# Side-chain swaps in a nanobody against an HTH domain protein

The binder covered a mixed surface on an HTH domain protein from *Natrialba magadii*: a helical face with an exposed tyrosine and acidic side chains, and neighbouring strands bearing both greasy and polar groups.

Target: MSHSMQATSPRTTPDGHSDDKLAADGDADKLLSILTDTDCRAILETITDTDDYLSASEVSDSCDVPLSTTYRKLDLLTDAAVLEERLRIRRSGQHVSEYTQKLDEISIAIEMDGGVAVELTQ

Starting nanobody: QVQLQESGGGLVQAGGSLRLSCAASGSDISGYYMGWYRQAPGKQRELVAVISKRVEYEADSVKGRFTISRDNAKNTVYLQMDSLRPEDTAVYYCNAEETSGNGERYWGQGTQVTVSS

Folding the sequences together gives this model.
Amino acid sequence: MSHSMQATSPRTTPDGHSDDKLAADGDADKLLSILTDTDCRAILETITDTDDYLSASEVSDSCDVPLSTTYRKLDLLTDAAVLEERLRIRRSGQHVSEYTQKLDEISIAIEMDGGVAVELTQ
Amino acid sequence: QVQLQESGGGLVQAGGSLRLSCAASGSDISGYYMGWYRQAPGKQRELVAVISKRVEYEADSVKGRFTISRDNAKNTVYLQMDSLRPEDTAVYYCNAEETSGNGERYWGQGTQVTVSS
């Protein structure tokens, strides 16, 4: 077994996207709970519609989710690889994180052994 | 309130290496942008490197030579400094900045790095 069929690297589809598989028990459960969360969905919609990097305060203002909640949900979304983070250094010398969409598509399949496979396209 | 203590500075020959450590107490560093700044005599304090939970940045002047890293279990941030040059001579300060955007900034007392030619 030792990885003779392993998919340790993403496979590139014909359209140039990469596919990543998640284990059904840990990462898939986390991702599904995030996608059912109302605040997470509002944040995702805001970021997707903007097609650019947004700070937490910009997201919060745009989707009317309280700022403290927005920080927590952005953290969850970024940990799940749904969003991508970068650092911007303000002229004051302070740092701010900005976020943009990383995940393009999620596919859920019920496999023949009864397992659930989750695939991400980025 | 986080308190920061730097260590690992000293005198080193050009081309040599040092590893700076910044031990934090009072708060978990996972909620902060952790950074290293330096100040040479007669110059303004400048950013060297910063690390958030997920993202690392090193200034252009040190990219490829310095690497910032963190160990959350030890509540410590490191600056690995390789291929040192005399112009890297400065007092190096650890910095913690809250990620909330209203963030208070906290500074260590600094550690001297001196690179001789």

All structures and binding changes here came from computer prediction, not from the lab. Each candidate was compared with its parent, the best design up to that point. Swaps are always in the binder, and numbering is sequential along each chain rather than by an antibody scheme.

## Tyrosine 33 to leucine

If this CDR1 swap were made, binding would probably be compromised. Tyr33 had rested against the target's Leu87, His95 and Val96 and hydrogen-bonded to its Ser97. The candidate could not be placed reliably, perhaps because leucine lacks the broad ring that spanned these strand residues.

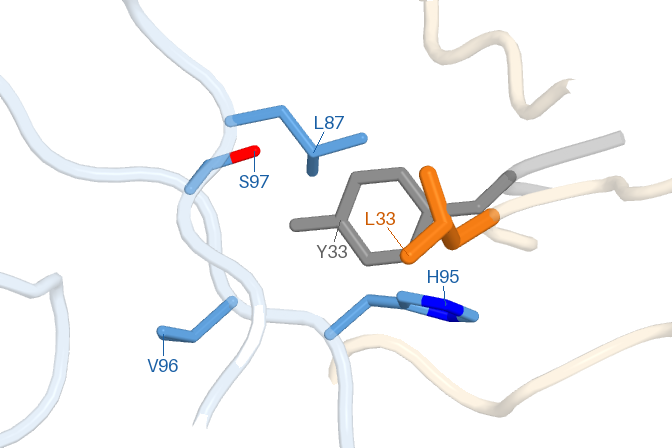
Tyrosine 33 to leucine beside target Leu87, His95, Val96 and Ser97, with the old side chain gray, the new one orange and target residues blue. Each close-up shows one of several predicted models, with close polar atoms joined by dashes; the text goes by what most predictions agree on, which may be fewer bonds.

## Tyrosine 33 to isoleucine, glycine 101 to isoleucine

All told, this candidate was predicted to bind more weakly. Gly101 in CDR3 had only grazed the target's Tyr71. No dependable complex emerged, which fitted a need for a ring at 33, although added bulk at 101 could also have mattered.

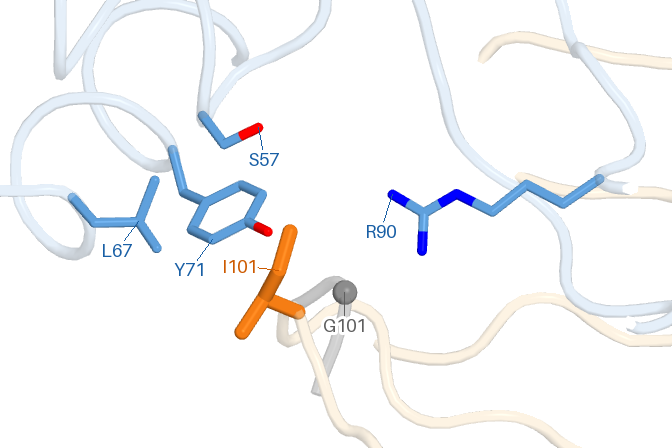
Glycine 101 to isoleucine, laid onto the parent's pose, near target Leu67 and Tyr71.

## Arginine 54 to tyrosine, arginine 105 to tyrosine

With these swaps present, modelled binding appeared diminished. Arg54 in CDR2 had formed salt bridges with the target's Asp75, Asp79 and Glu85, whereas Arg105 in CDR3 merely brushed its Ser92 and Gly93. The candidate's position was uncertain. Removing a positive charge from the acidic patch was the likelier cause, though neither swap was tested alone.

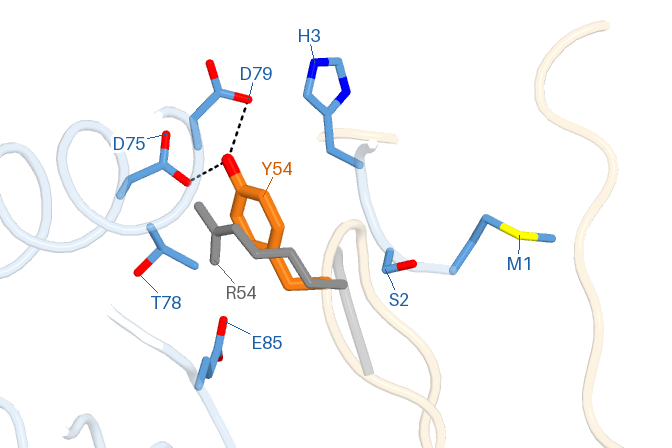
Arginine 54 to tyrosine near target Asp75, Thr78, Asp79 and Glu85.

## Valine 50 to glutamine

This CDR2 swap left the binder's predicted hold looser than the parent's. Val50 had sat against the target's His95, and its replacement gave no trustworthy arrangement. A long, flexible amide may have fitted poorly where a compact branched group had been.

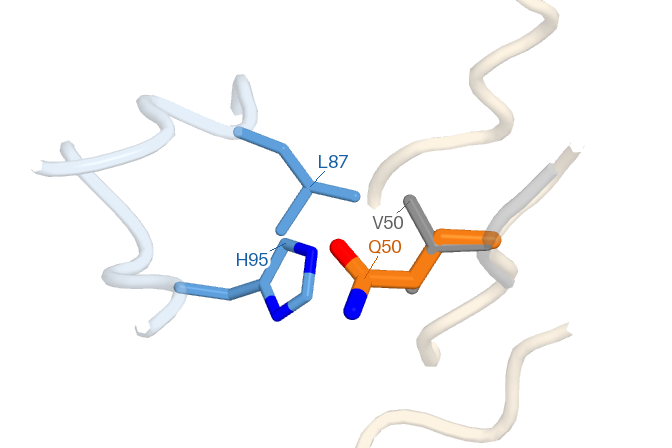
Valine 50 to glutamine, laid onto the parent's pose, beside target Leu87 and His95.

## Valine 50 to leucine, arginine 54 to lysine

If both swaps were made, binding would probably suffer. They looked conservative, yet the candidate had no reliable placement. Leucine reaches farther than valine and might have crowded the target's His95. Lysine keeps the charge but lacks arginine's broad hydrogen-bonding head for engaging several acids. Either could have been responsible.

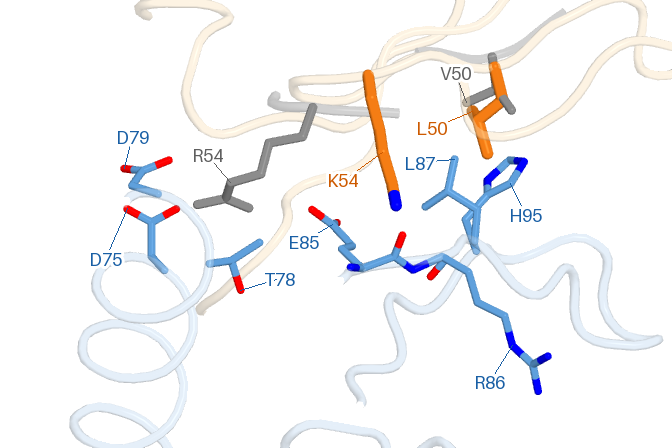
Arginine 54 to lysine and valine 50 to leucine, laid onto the parent's pose, near target Asp75, Asp79, Glu85, Leu87 and His95.

## Tyrosine 33 to phenylalanine, glutamate 97 to glycine

Overall, this candidate was predicted to bind about as well as the parent, which was kept. Phe33 lay against the target's Leu87, His95 and Ser97 without tyrosine's hydrogen bonds, suggesting that the ring mattered more than the hydroxyl. In CDR3, Glu97 had touched the target's Gln94 and hydrogen-bonded to its His95, while glycine made no lasting contact. The binder's Ser52 and Ser100 also lost their packing.

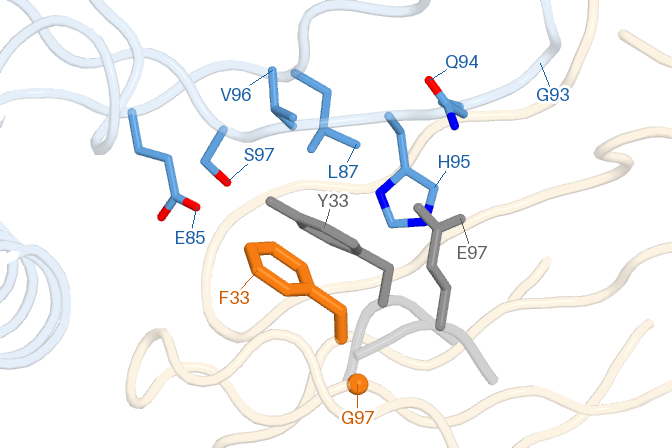
Tyrosine 33 to phenylalanine and glutamate 97 to glycine near target Leu87, Gln94, His95 and Ser97.

## Serine 52 to alanine, serine 100 to isoleucine

In the presence of this pair, predicted binding appeared enhanced, and the candidate became the parent. Ala52 in CDR2 gave up serine's contact with the target's Leu87. Ile100 in CDR3 met the target's Tyr71, as serine had, but offered the ring more nonpolar surface. That plausibly explained the gain, though the swaps were not separated.

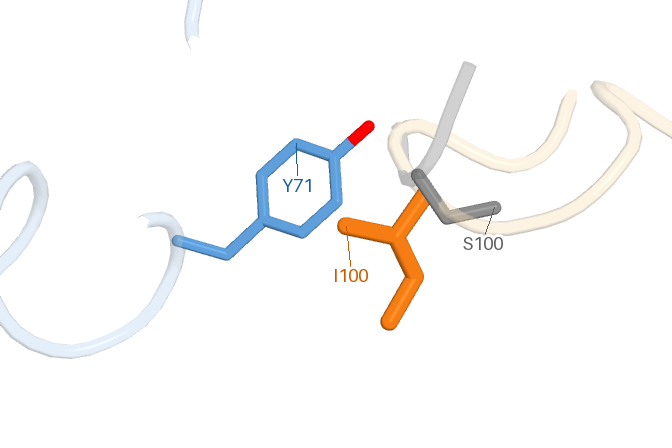
Serine 100 to isoleucine beside target Tyr71.

## Glutamate 97 to tyrosine, arginine 105 to lysine

These swaps left the predicted hold much as it was, and were not kept. Tyr97 only skimmed the target's His95, without glutamate's hydrogen bonds, and Lys105 lost arginine's faint contact with its Gly93. The binder's Gly103 released the target's Gln94, but its Thr99 gained a backbone hydrogen bond to Tyr71, possibly offsetting the losses.

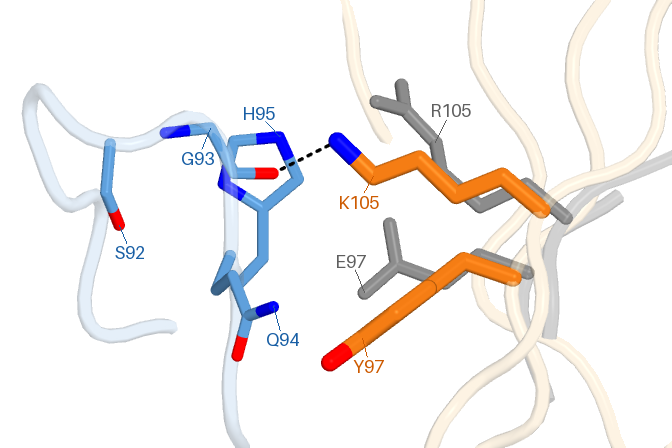
Glutamate 97 to tyrosine and arginine 105 to lysine near target Gly93, Gln94 and His95.

## Lysine 53 to arginine, threonine 99 to phenylalanine

If these swaps were made, binding would probably be severely compromised. Lys53 in CDR2 had paired with the target's Asp75 and Asp79, and Thr99 in CDR3 had lightly touched its Tyr71. No credible complex was found. Since the charge was preserved, the shape of either new side chain may have been at fault.

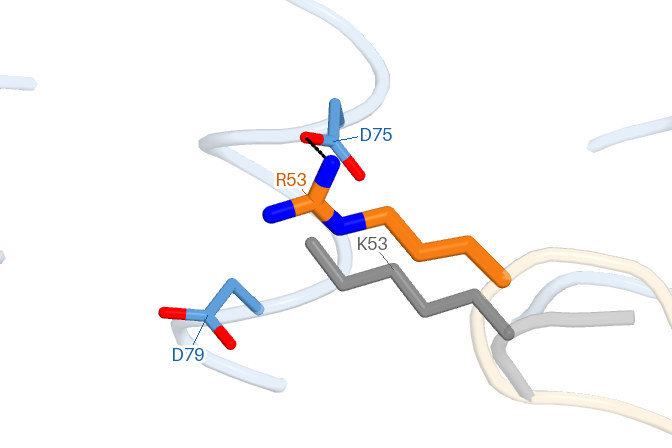
Lysine 53 to arginine near target Asp75 and Asp79.

## Valine 50 to asparagine, asparagine 102 to histidine

Taken together, these swaps were predicted to weaken binding greatly. In this parent, Val50 nestled against the target's Leu87 and His95, while Asn102 in CDR3 scarcely reached its Gln94. The candidate could not be positioned with confidence. Losing valine's compact nonpolar shape was a reasonable suspect, but His102 could not be excluded.

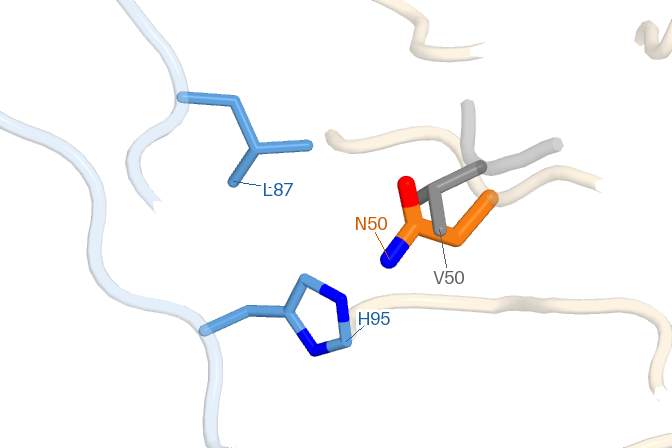
Valine 50 to asparagine beside target Leu87 and His95.

## Lysine 53 to asparagine, threonine 99 to arginine

With this pair present, modelled binding appeared greatly enhanced, and the candidate became the parent. Asn53 traded lysine's salt bridges for packing against the target's Asp75 and a hydrogen bond to its Asp79. Arg99 lay against the target's Tyr71, made a backbone hydrogen bond with it, and formed a salt bridge with Asp75.

The binder's Arg54 let go of Asp75 but gained a backbone hydrogen bond with the target's Glu85. Ile100 reached the target's Ser68, and Tyr33 lost its bond to the Ser97 side chain. Arginine can cover a ring while pairing with an acid, so moving the charge from 53 to 99 may have served the helix better, although neither swap was isolated.

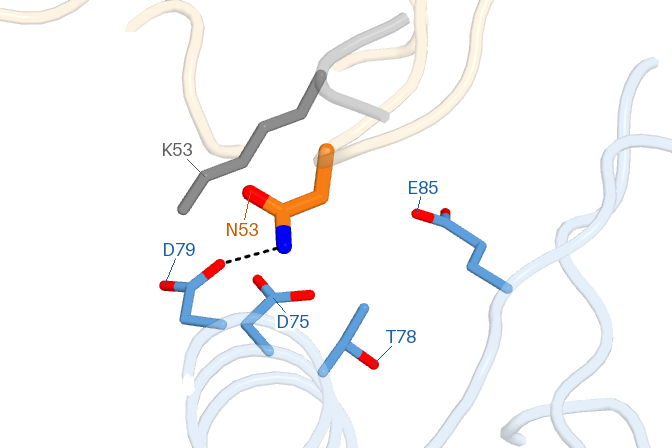
Lysine 53 to asparagine near target Asp75, Thr78, Asp79 and Glu85.

## Glutamate 97 to glutamine

This swap left the predicted hold far looser. Gln97 still lay against the target's Gln94 and His95 and bonded to the His95 backbone, but the bond to the histidine side chain disappeared. The binder's framework Tyr37 bonded to His95 instead. Glutamate may have been the better partner for histidine, yet glycine and tyrosine had been tolerated in earlier pairs, so the contacts did not fully explain the drop.

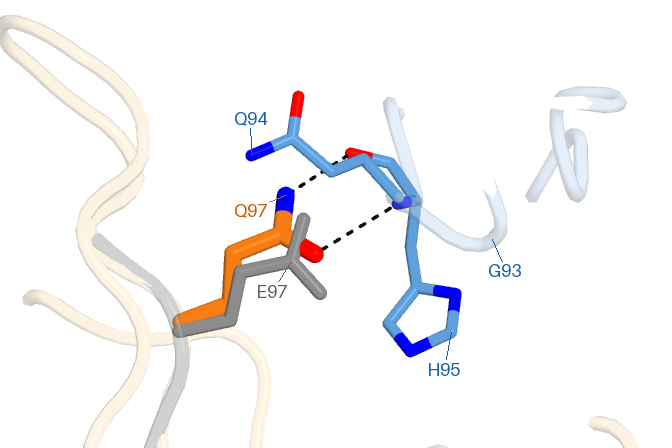
Glutamate 97 to glutamine near target Gly93, Gln94 and His95.

## Valine 55 to alanine

If this CDR2 swap were made, binding would probably be improved, so it was carried forward. Val55 had touched the target's Glu85 and Arg86. Alanine kept those contacts, added Leu87 and made a backbone hydrogen bond with Glu85, as the binder's Asn53 now did too. The smaller side chain apparently let the loop settle closer to the strand.

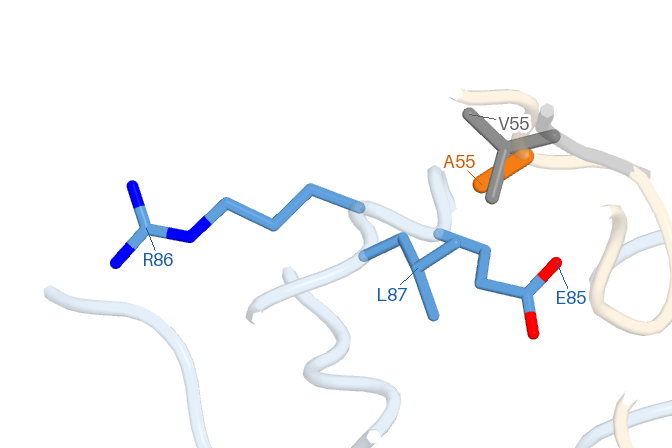
Valine 55 to alanine beside target Glu85, Arg86 and Leu87.

## Glutamate 97 to glutamine, asparagine 102 to proline

On balance, this candidate was predicted to bind more weakly. Gln97 gained a hydrogen bond to the target's Gln94 but lacked glutamate's bond to the His95 side chain. Proline, which has no backbone NH, lost the backbone bond that Asn102 had made with Gln94. The binder's Ile100 also slipped off the target's Leu67.

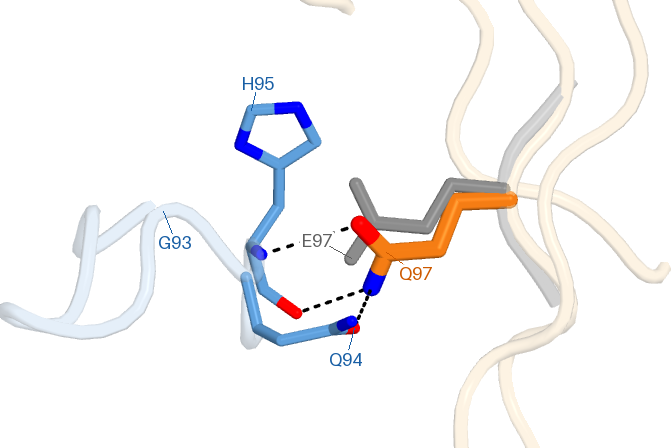
Glutamate 97 to glutamine near target Gly93, Gln94 and His95.

## Valine 50 to threonine, glycine 103 to aspartate

In the presence of these swaps, predicted binding appeared essentially unaffected, and the parent stayed. Threonine, shaped much like valine, kept the contacts with the target's Leu87 and His95 and added a hydrogen bond to His95. Asp103 in CDR3 bonded to the target's Gln94, which glycine had hardly reached, while the binder's Asn102 lost its own bond there.

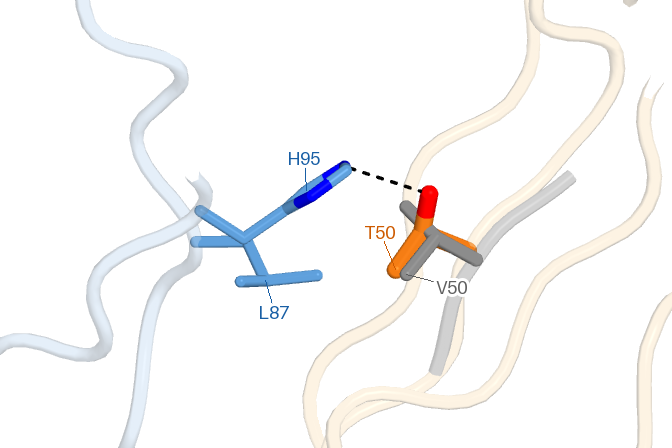
Valine 50 to threonine beside target Leu87 and His95.

## Glutamate 97 to glutamine

Made alone in the parent carrying Ala55, this swap left the predicted hold looser. The bond to the target's His95 side chain again passed to the binder's Tyr37, and its Asn102 lost the backbone bond to Gln94. Even a replacement of nearly identical shape seemed to disturb this network.

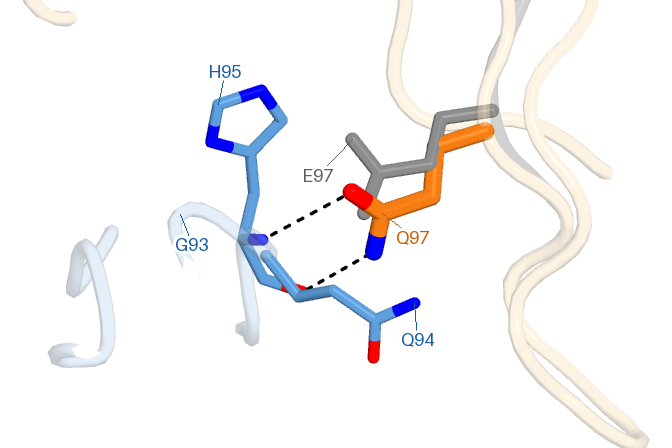
Glutamate 97 to glutamine near target Gly93, Gln94 and His95.

## Valine 50 to glutamine, tyrosine 57 to phenylalanine

If both CDR2 swaps were made, binding would probably be weakened. Gln50 retained valine's contacts and hydrogen-bonded to the target's His95, while Phe57 rested on its Ile89 as tyrosine had. The binder's Arg99 even gained a bond to the target's Tyr99. These contacts did not explain the decline, though glutamine 50 had also fared poorly alone.

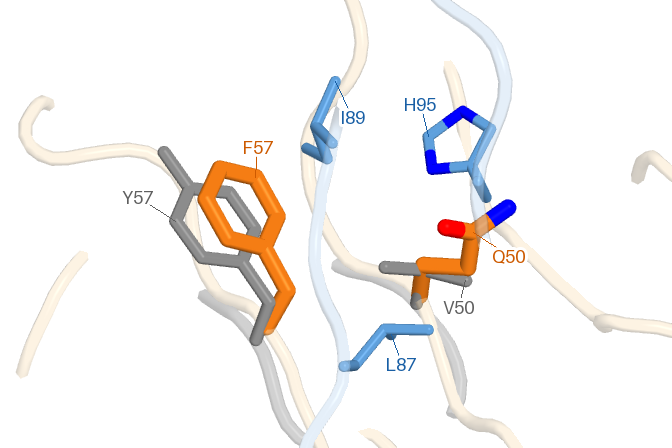
Valine 50 to glutamine and tyrosine 57 to phenylalanine near target Leu87, Ile89 and His95.

## What this target wants from a binder

The best design carried Ala52, Asn53, Ala55, Arg99 and Ile100. Its interface was modelled with confidence, and it was predicted to bind far better than the start.

Final nanobody: QVQLQESGGGLVQAGGSLRLSCAASGSDISGYYMGWYRQAPGKQRELVAVIANRAEYEADSVKGRFTISRDNAKNTVYLQMDSLRPEDTAVYYCNAEERIGNGERYWGQGTQVTVSS

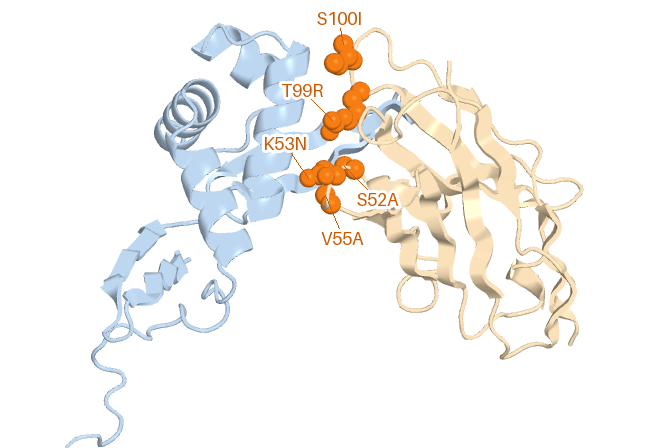
The final complex, with the target pale blue, the binder pale orange and side chains that differ from the start as orange spheres.

On the target's helical face, the predictions favored nonpolar Ile100 against Leu67, Ser68 and Tyr71, Arg99 spanning Tyr71 and Asp75, and neutral Asn53 beside positive Arg54 at Asp79. These preferences all came from paired swaps.

Along the strands, they favored an aromatic ring at binder position 33 over the target's Leu87, His95 and Val96, and a small branched residue, valine or threonine, at 50. Alanine at 55 suited a close approach to Glu85, while the binder's Tyr57 covered Ile89 and its Glu97 engaged His95.

The predictions argued against aliphatic replacements at 33, longer or amide side chains at 50, glutamine at 97 and, less certainly, replacing Arg54. Extra hydrogen bonds alone did not ensure better predicted binding.